Biochemist: The target is a BolA-like protein from Dikarya.

Target sequence: MASQTPIEDAIRQKITAALKPTTLDIHNDSHLHAHHEPMQGVTSKETHFRVIITSESFQSKMQAARHRLVYSLLKDELAQEGGIHALQLRTMTPEEEAKRKAQEAEAE

Starting minibinder sequence: QVEPSDLTDEKFTEILRDVVKEFGAENYAGKYEDEIKRFISEKYGISEENITLPEPEGGYLPLEIDAQDSKTGEWELFIFEAPISELQ

Modelled complex:
Amino acid sequence: MASQTPIEDAIRQKITAALKPTTLDIHNDSHLHAHHEPMQGVTSKETHFRVIITSESFQSKMQAARHRLVYSLLKDELAQEGGIHALQLRTMTPEEEAKRKAQEAEAE
Amino acid sequence: QVEPSDLTDEKFTEILRDVVKEFGAENYAGKYEDEIKRFISEKYGISEENITLPEPEGGYLPLEIDAQDSKTGEWELFIFEAPISELQ
């Protein structure tokens, strides 16, 4: 069955399989970046993503190592024409996510 | 320090054009990686340790920047790529 969101589906499938995340938020922001082009029927709909990943797999890894791992998983989607043009990535361990949520609650 | 909100498509494109102008697209990454990172750092105020220059692939120049939100302390990674034809 053909998907209308093949890049998002690939991100979800690959990250889930490799990292078994406890949180995986994928946001397609491509529509926010289309205003620079004339309306000529150019319609790549999956070029800009924000992805938030919480996984125990990031335990004891510095940001550069986490980044390299995610990049390697999504290499095809980043390299293909009409694929990911911009990726904003946030990576956390469950412990880091819990600390962030606690800090947000205290600020209230 | 650069904030996550400063890292727009326009900012990334500007950085990449400056790098191509100074070094040439053929010299992106590889043995000139440190010089390119220093150039970006000095011109845009981004710490060299937060800049990654992946090897070019498919006619695109990739650029990766880590940025820390000064209010929350959270790190966000921005991966951007542009076709070389738009950078010359």

Structural biologist: Every structure and effect described here rests on a computed prediction of the interface, not on measurement.

Biochemist: The first edit is Leu77→Met, in the binder's third strand. The leucine lies against target His67 and Leu89 and pairs its backbone with the latter. What is the expected outcome relative to the start?

Structural biologist: Binding is likely improved, and this variant becomes the incumbent, the design that further edits build on. Methionine keeps those contacts, and binder Glu76 now also leans on target Gln88. A flexible, unbranched chain may fit this spot more easily.

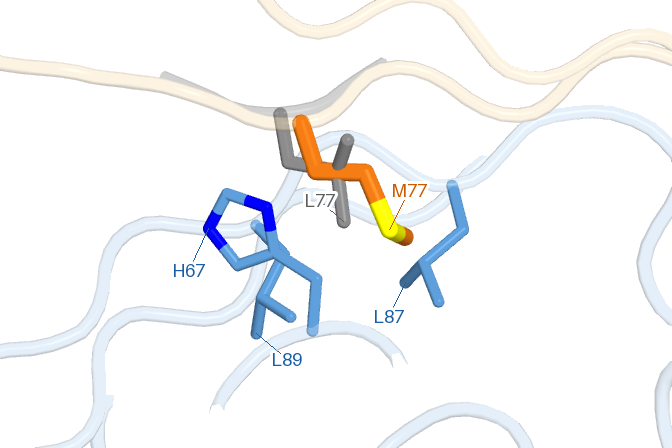
Binder Leu77→Met, with the old side chain gray, the new one orange, and target His67, Leu87 and Leu89 blue. These views use one predicted model apiece and draw its polar contacts as dashes; some don't hold up in repeat predictions, and the text doesn't count them.

Biochemist: Binder Ile79, on the same strand, touches target Tyr71 and Leu78 and pairs with the Leu87 backbone. Does Ile79→Ser lose predicted affinity?

Structural biologist: Yes, a great deal, so isoleucine stays. The variant cannot be placed reliably on the target, which leaves its contacts unknown. Serine is probably too small and polar to cover this hydrophobic patch.

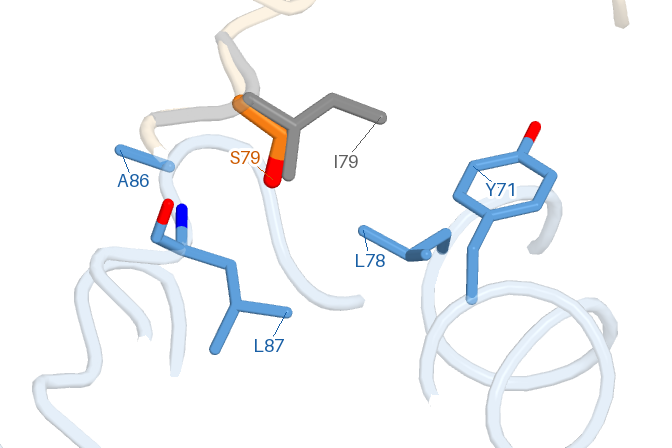
Binder Ile79→Ser laid onto the earlier design's pose, with target Tyr71, Leu78, Ala86 and Leu87.

Biochemist: Further along, binder Glu81 rests on target His85, and their backbones share a hydrogen bond. Should I expect Glu81→Lys to leave binding intact, or change it?

Structural biologist: Expect a change for the better, and the lysine is carried forward. It keeps both contacts and adds hydrogen bonds to target His85 and the backbone of target Leu78. Removing a negative charge may be what helps, since backbone carbonyls and the target's own Glu81 could make this area unwelcoming to an acid.

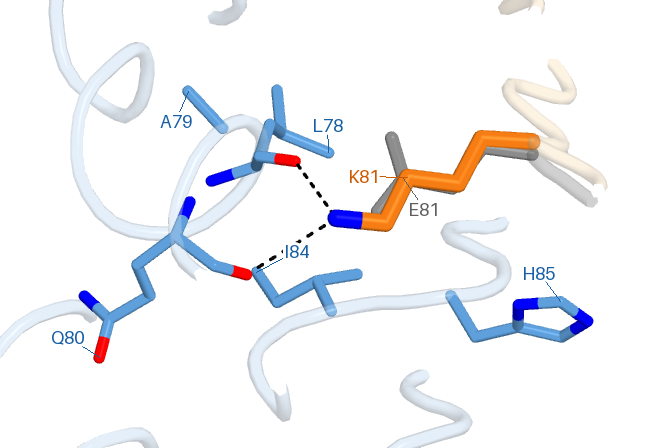
Binder Glu81→Lys, with target Leu78, Ala79, Gln80, Ile84 and His85.

Biochemist: Binder Met77 contacts target His67 and Leu89, while binder Phe80 contacts target His85. Is modelled binding lower or higher after Met77→Phe/Phe80→Val?

Structural biologist: Much lower, and neither edit is kept. Phe77 retains methionine's partners, Val80 touches target Ala86 instead of His85, and binder Lys81 gains a hydrogen bond to the target's Ile84 backbone. A rigid ring may crowd position 77, or valine may leave His85 uncovered, but the two effects cannot be separated.

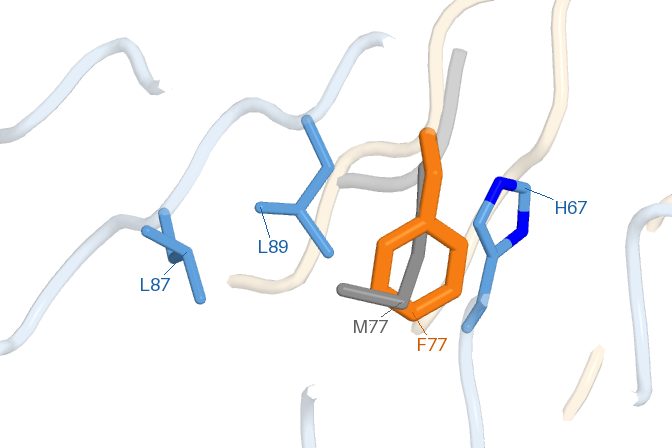
Binder Met77→Phe, with target His67, Leu87 and Leu89.

Biochemist: Take that same methionine, against target His67 and Leu89. What is the expected outcome of Met77→Lys relative to the incumbent?

Structural biologist: Binding is likely to be severely impaired, so methionine remains. Lysine holds the backbone pairing and still meets His67, but it no longer nestles against Leu89, and binder Asp66 loses its hydrogen bond to His67. A positive charge is probably costly in this partly hydrophobic spot.

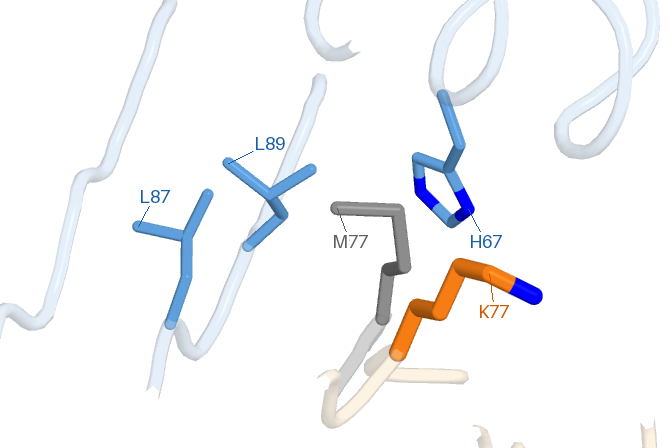
Binder Met77→Lys, with target His67, Leu87 and Leu89.

Biochemist: Next door, binder Glu76 hydrogen-bonds to target Gln88 and lies along Arg90, forming a salt bridge. Does Glu76→Lys lose affinity in the prediction?

Structural biologist: Yes, predicted affinity drops, and the edit is set aside. Lysine still bonds to Gln88, but it brings a positive charge close to Arg90. Repulsion between the two is the likely cause.

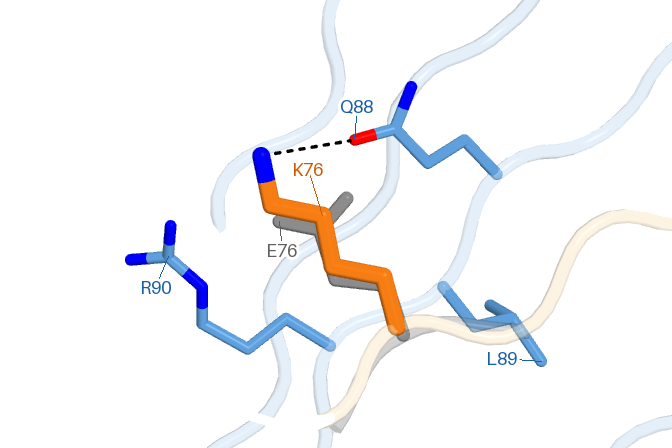
Binder Glu76→Lys, with target Gln88, Leu89 and Arg90.

Biochemist: Met77→Leu restores the starting residue where methionine meets target His67 and Leu89. Should I expect binding to hold or change?

Structural biologist: Expect it to change for the worse, so Met77 stays. Leucine has the same partners, and binder Glu64 even gains contact with target Tyr71, so the contacts don't explain the drop. It does show that the preference for methionine over leucine persists with binder Lys81 present.

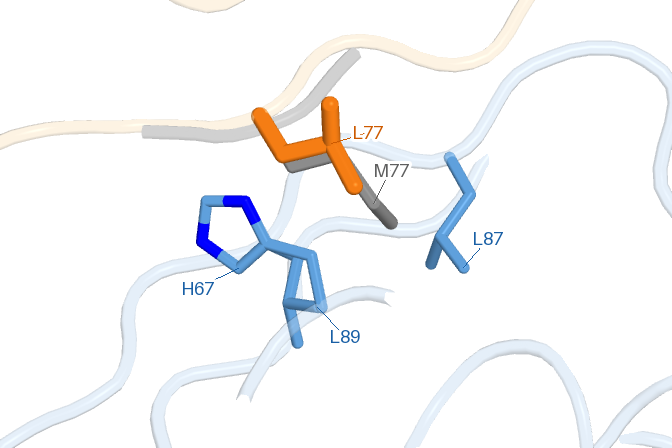
Binder Met77→Leu, with target His67, Leu87 and Leu89.

Biochemist: Binder Lys81 hydrogen-bonds to the target's Leu78 backbone, and both touches and bonds to target His85. Is computed binding lower or higher after Lys81→Leu?

Structural biologist: Neither; it is essentially the same, and the incumbent keeps lysine. Leucine preserves the hydrogen bonds to His85 and settles against target Leu78. Elsewhere, a salt bridge forms from binder Glu57 to target Lys75, while one from binder Glu74 to target Arg90 disappears. Position 81 apparently does not require a positive charge.

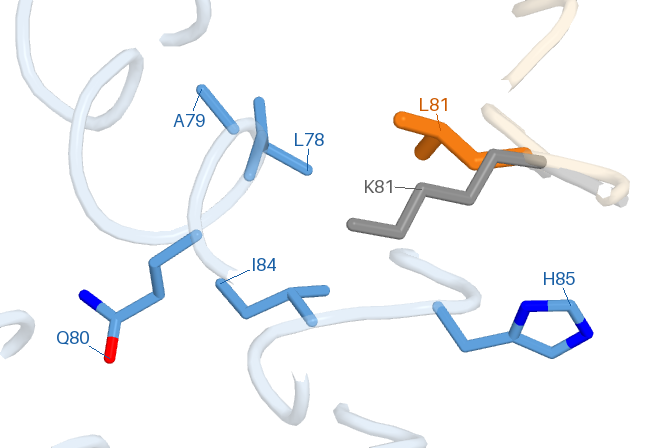
Binder Lys81→Leu, with target Leu78, Ala79, Gln80, Ile84 and His85.

Biochemist: Binder Phe80 sits against target His85. How is Phe80→Ser expected to compare with the incumbent?

Structural biologist: Binding is likely impaired, and phenylalanine is retained. Serine only grazes target His85 and Ala86, although binder Met77 picks up contact with target Leu87. The large ring probably covers surface that a short polar group cannot reach.

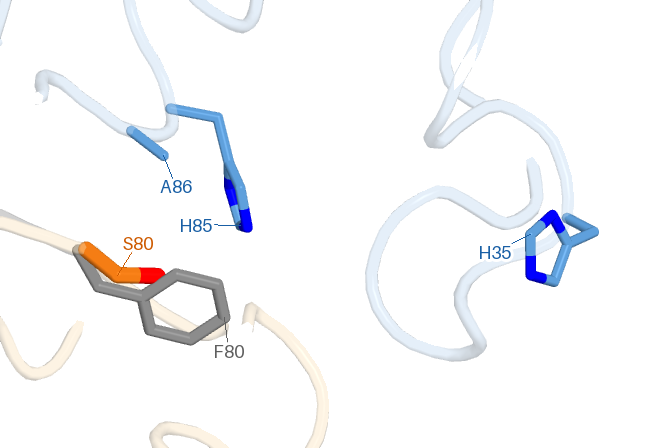
Binder Phe80→Ser, with target His35, His85 and Ala86.

Biochemist: Binder Phe78, also in the third strand, lies against target Gln88. Does the Phe78→Gln variant lose predicted affinity?

Structural biologist: No, predicted affinity is preserved, though the incumbent is unchanged. Glutamine still rests on Gln88. Binder Glu76 loses its hydrogen bond to that residue, while binder Glu57 and Lys81 gain contacts with target Ala79 and Ile84, respectively. An aromatic ring seems dispensable here.

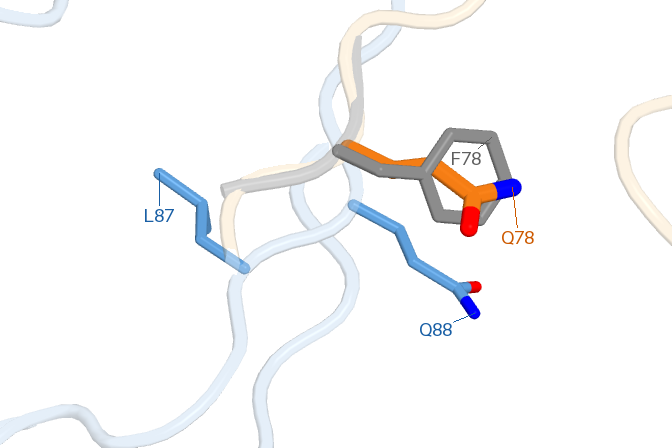
Binder Phe78→Gln, with target Leu87 and Gln88.

Biochemist: Glu76→Gln neutralizes the binder residue that bonds to target Gln88 and forms a salt bridge with Arg90. Should I expect that to leave binding intact, or change it?

Structural biologist: Expect it to stay intact; with no gain, Glu76 remains. Glutamine keeps the hydrogen bond to Gln88 but gives up the Arg90 contacts. The salt bridge therefore seems to add little, and lysine's penalty here more plausibly comes from its positive charge.

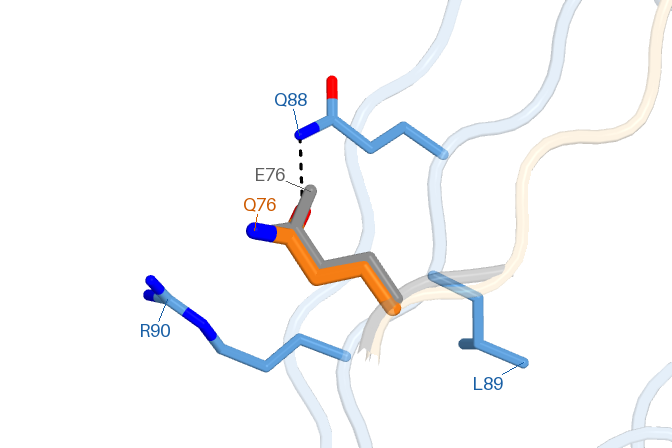
Binder Glu76→Gln, with target Gln88, Leu89 and Arg90.

Biochemist: Asp66, in the binder's second strand, hydrogen-bonds to target His67, and binder Lys81 engages target Leu78 and His85. Is modelled binding lower or higher after Asp66→Pro/Lys81→Glu?

Structural biologist: Far lower, so both edits are dropped. Pro66 makes no consistent contact with the target. The glutamate keeps the bonds to His85 and touches Leu78, but no longer bonds to its backbone. Proline lacks an amide hydrogen and may disturb the strand, while glutamate has already ranked below lysine here. Both could contribute.

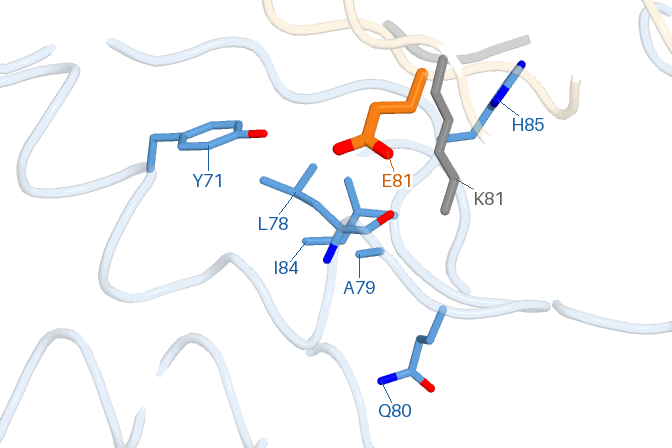
Binder Lys81→Glu, with target Tyr71, Leu78, Ala79, Gln80, Ile84 and His85.

Biochemist: Back at binder Phe78, against target Gln88, what is the expected outcome of Phe78→Thr?

Structural biologist: Likely weaker binding than the incumbent's, so it is not adopted. Threonine still touches Gln88, but two hydrogen bonds go: binder Asp66 to target His67, and binder Glu76 to Gln88. The glutamine variant loses the latter without penalty, so the former, or threonine's short, branched shape, may matter more.

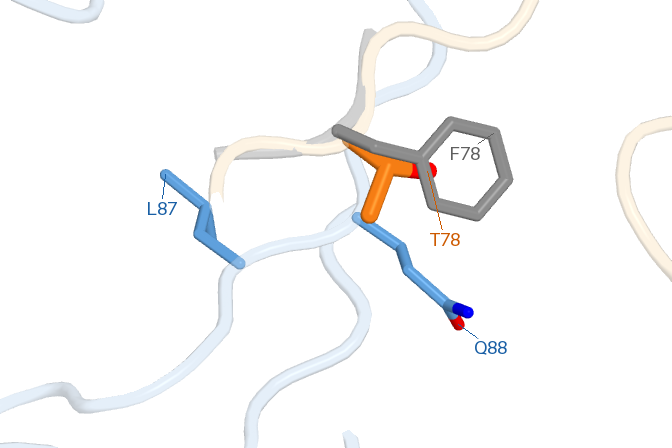
Binder Phe78→Thr, with target Leu87 and Gln88.

Biochemist: And if that phenylalanine beside target Gln88 becomes histidine? Does Phe78→His lose computed affinity?

Structural biologist: No, it is predicted to gain affinity, and it becomes the incumbent. Histidine lies on Gln88, and binder Glu76 again loses its hydrogen bond there. A flat, polar ring may suit the target's amide, but the contacts alone don't account for the gain.

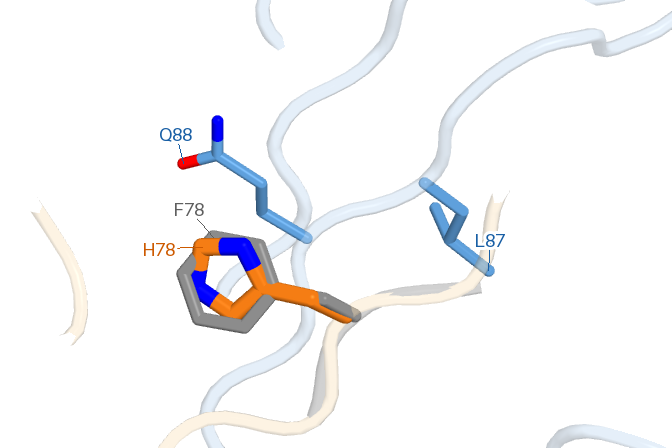
Binder Phe78→His, with target Leu87 and Gln88.

Biochemist: Asp9, in the binder's first helix, hydrogen-bonds to target His33 and His48. Should I expect Asp9→Ile to preserve binding or alter it?

Structural biologist: Expect weaker binding, so aspartate stays. Isoleucine makes neither bond and only brushes His48. Among other shifts, binder Tyr60 meets target His85, and binder Lys81 loses a bond to the target's Gln80 backbone. The two histidines probably favor a partner that can accept hydrogen bonds.

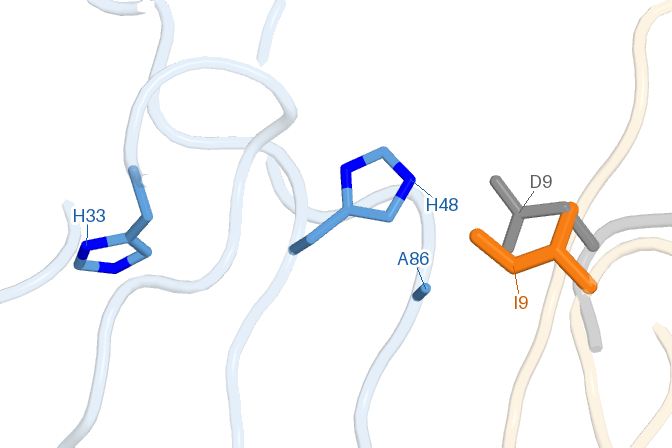
Binder Asp9→Ile, with target His33, His48 and Ala86.

Biochemist: In the third strand, binder Glu74 forms a salt bridge with target Arg90 and touches Arg100, while binder Ile79 covers target Tyr71 and Leu78. Is predicted binding lower or higher after Glu74→Leu/Ile79→Leu?

Structural biologist: Lower, and the incumbent stands. Leu74 still touches Arg100 but cannot form the salt bridge. Leu79 keeps isoleucine's contacts, while binder Lys81 loses its bond to target Gln80. Either the missing charge or the altered branching could be responsible.

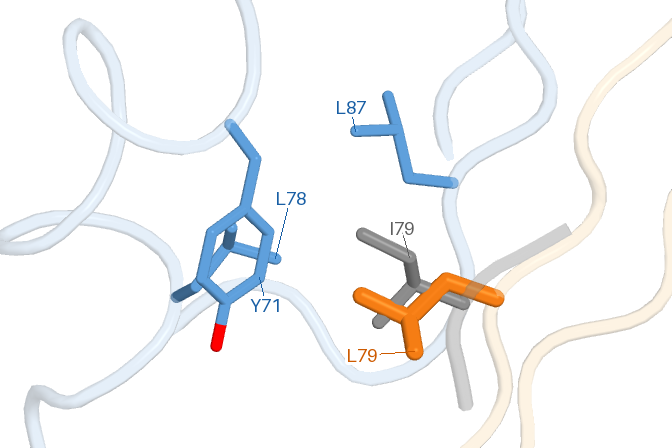
Binder Ile79→Leu, with target Tyr71, Leu78 and Leu87.

Biochemist: What outcome is expected for Met77→Ser, which replaces the methionine lying against target His67 and Leu89?

Structural biologist: Binding is likely comparable, and Met77 is kept. Serine stops packing against Leu89 but retains the backbone pairing and the His67 contact, and it touches and hydrogen-bonds to target Tyr71. Binder Glu64 also replaces binder Pro54 against that tyrosine. The new hydrogen bond may offset the lost hydrophobic contact.

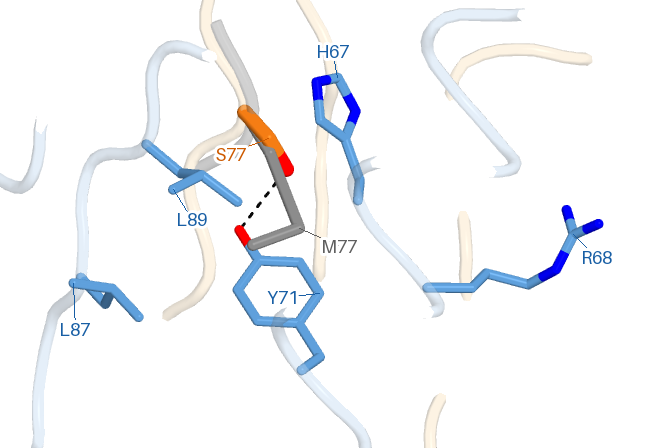
Binder Met77→Ser, with target His67, Arg68, Tyr71, Leu87 and Leu89.

Biochemist: Gly58, in a binder loop, has no lasting contact with the target, while binder Ile79 meets target Tyr71 and Leu78 and pairs with Leu87. Does Gly58→His/Ile79→Phe lose predicted affinity?

Structural biologist: No, predicted affinity rises, and both edits are carried forward. His58 reaches target Gln80. Phe79 keeps isoleucine's contacts and also presses against Leu87. The larger ring may fill the hydrophobic patch better and the loop contact may help, but neither edit can be credited alone.

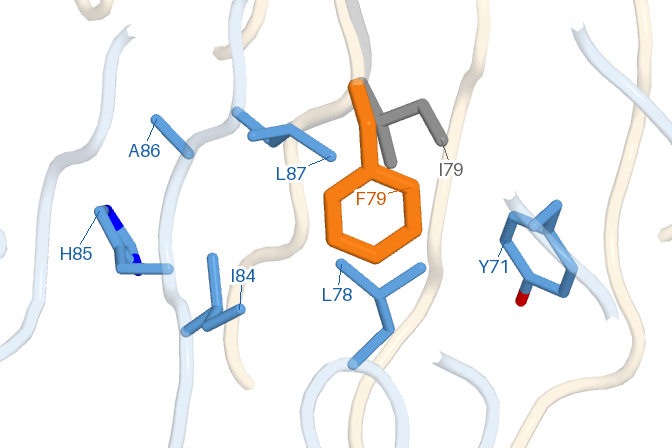
Binder Ile79→Phe, with target Tyr71, Leu78, Ile84, His85, Ala86 and Leu87.

Biochemist: Which design ranks highest overall?

Structural biologist: That last variant, which carries Gly58→His/Leu77→Met/Phe78→His/Ile79→Phe/Glu81→Lys. It is predicted to bind far better than the start, and its interface is modelled with confidence.

Its sequence is: QVEPSDLTDEKFTEILRDVVKEFGAENYAGKYEDEIKRFISEKYGISEENITLPEPEHGYLPLEIDAQDSKTGEWEMHFFKAPISELQ

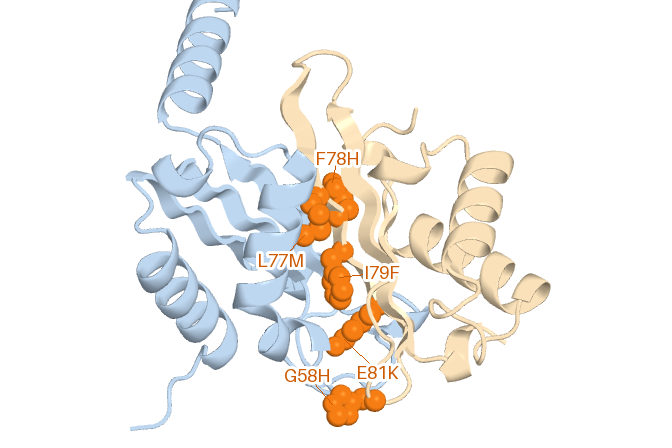
The whole final complex, with the target pale blue, the binder pale orange, and side chains that differ from the start as orange spheres.

Biochemist: So what does this target want from a binder?

Structural biologist: The predictions favor a strand that pairs backbones with the target, joining binder positions 77, 79 and 81 to target Leu89, Leu87 and His85. That pairing survives in several poorer variants, so the side chains matter too.

Position 79 favors a substantial hydrophobic group against target Tyr71 and Leu78: isoleucine, or phenylalanine as seen together with binder His58. Position 77 does best with neutral, unbranched methionine or serine, and position 81 with lysine or leucine. Between them, histidine is preferred at 78, against target Gln88, and phenylalanine at 80, against target His85.

Around that core, the predictions favor binder Asp9 facing the target's histidines, and glutamate or glutamine at 76. Binder Asp66 and Glu74 seem worth keeping, though each changes only alongside another edit.

The single edits most strongly disfavored are serine at 79 and lysine at 77. The predictions also argue against leucine at 77, threonine at 78, serine at 80, glutamate at 81, isoleucine at 9, and a positive charge at 76 beside target Arg90.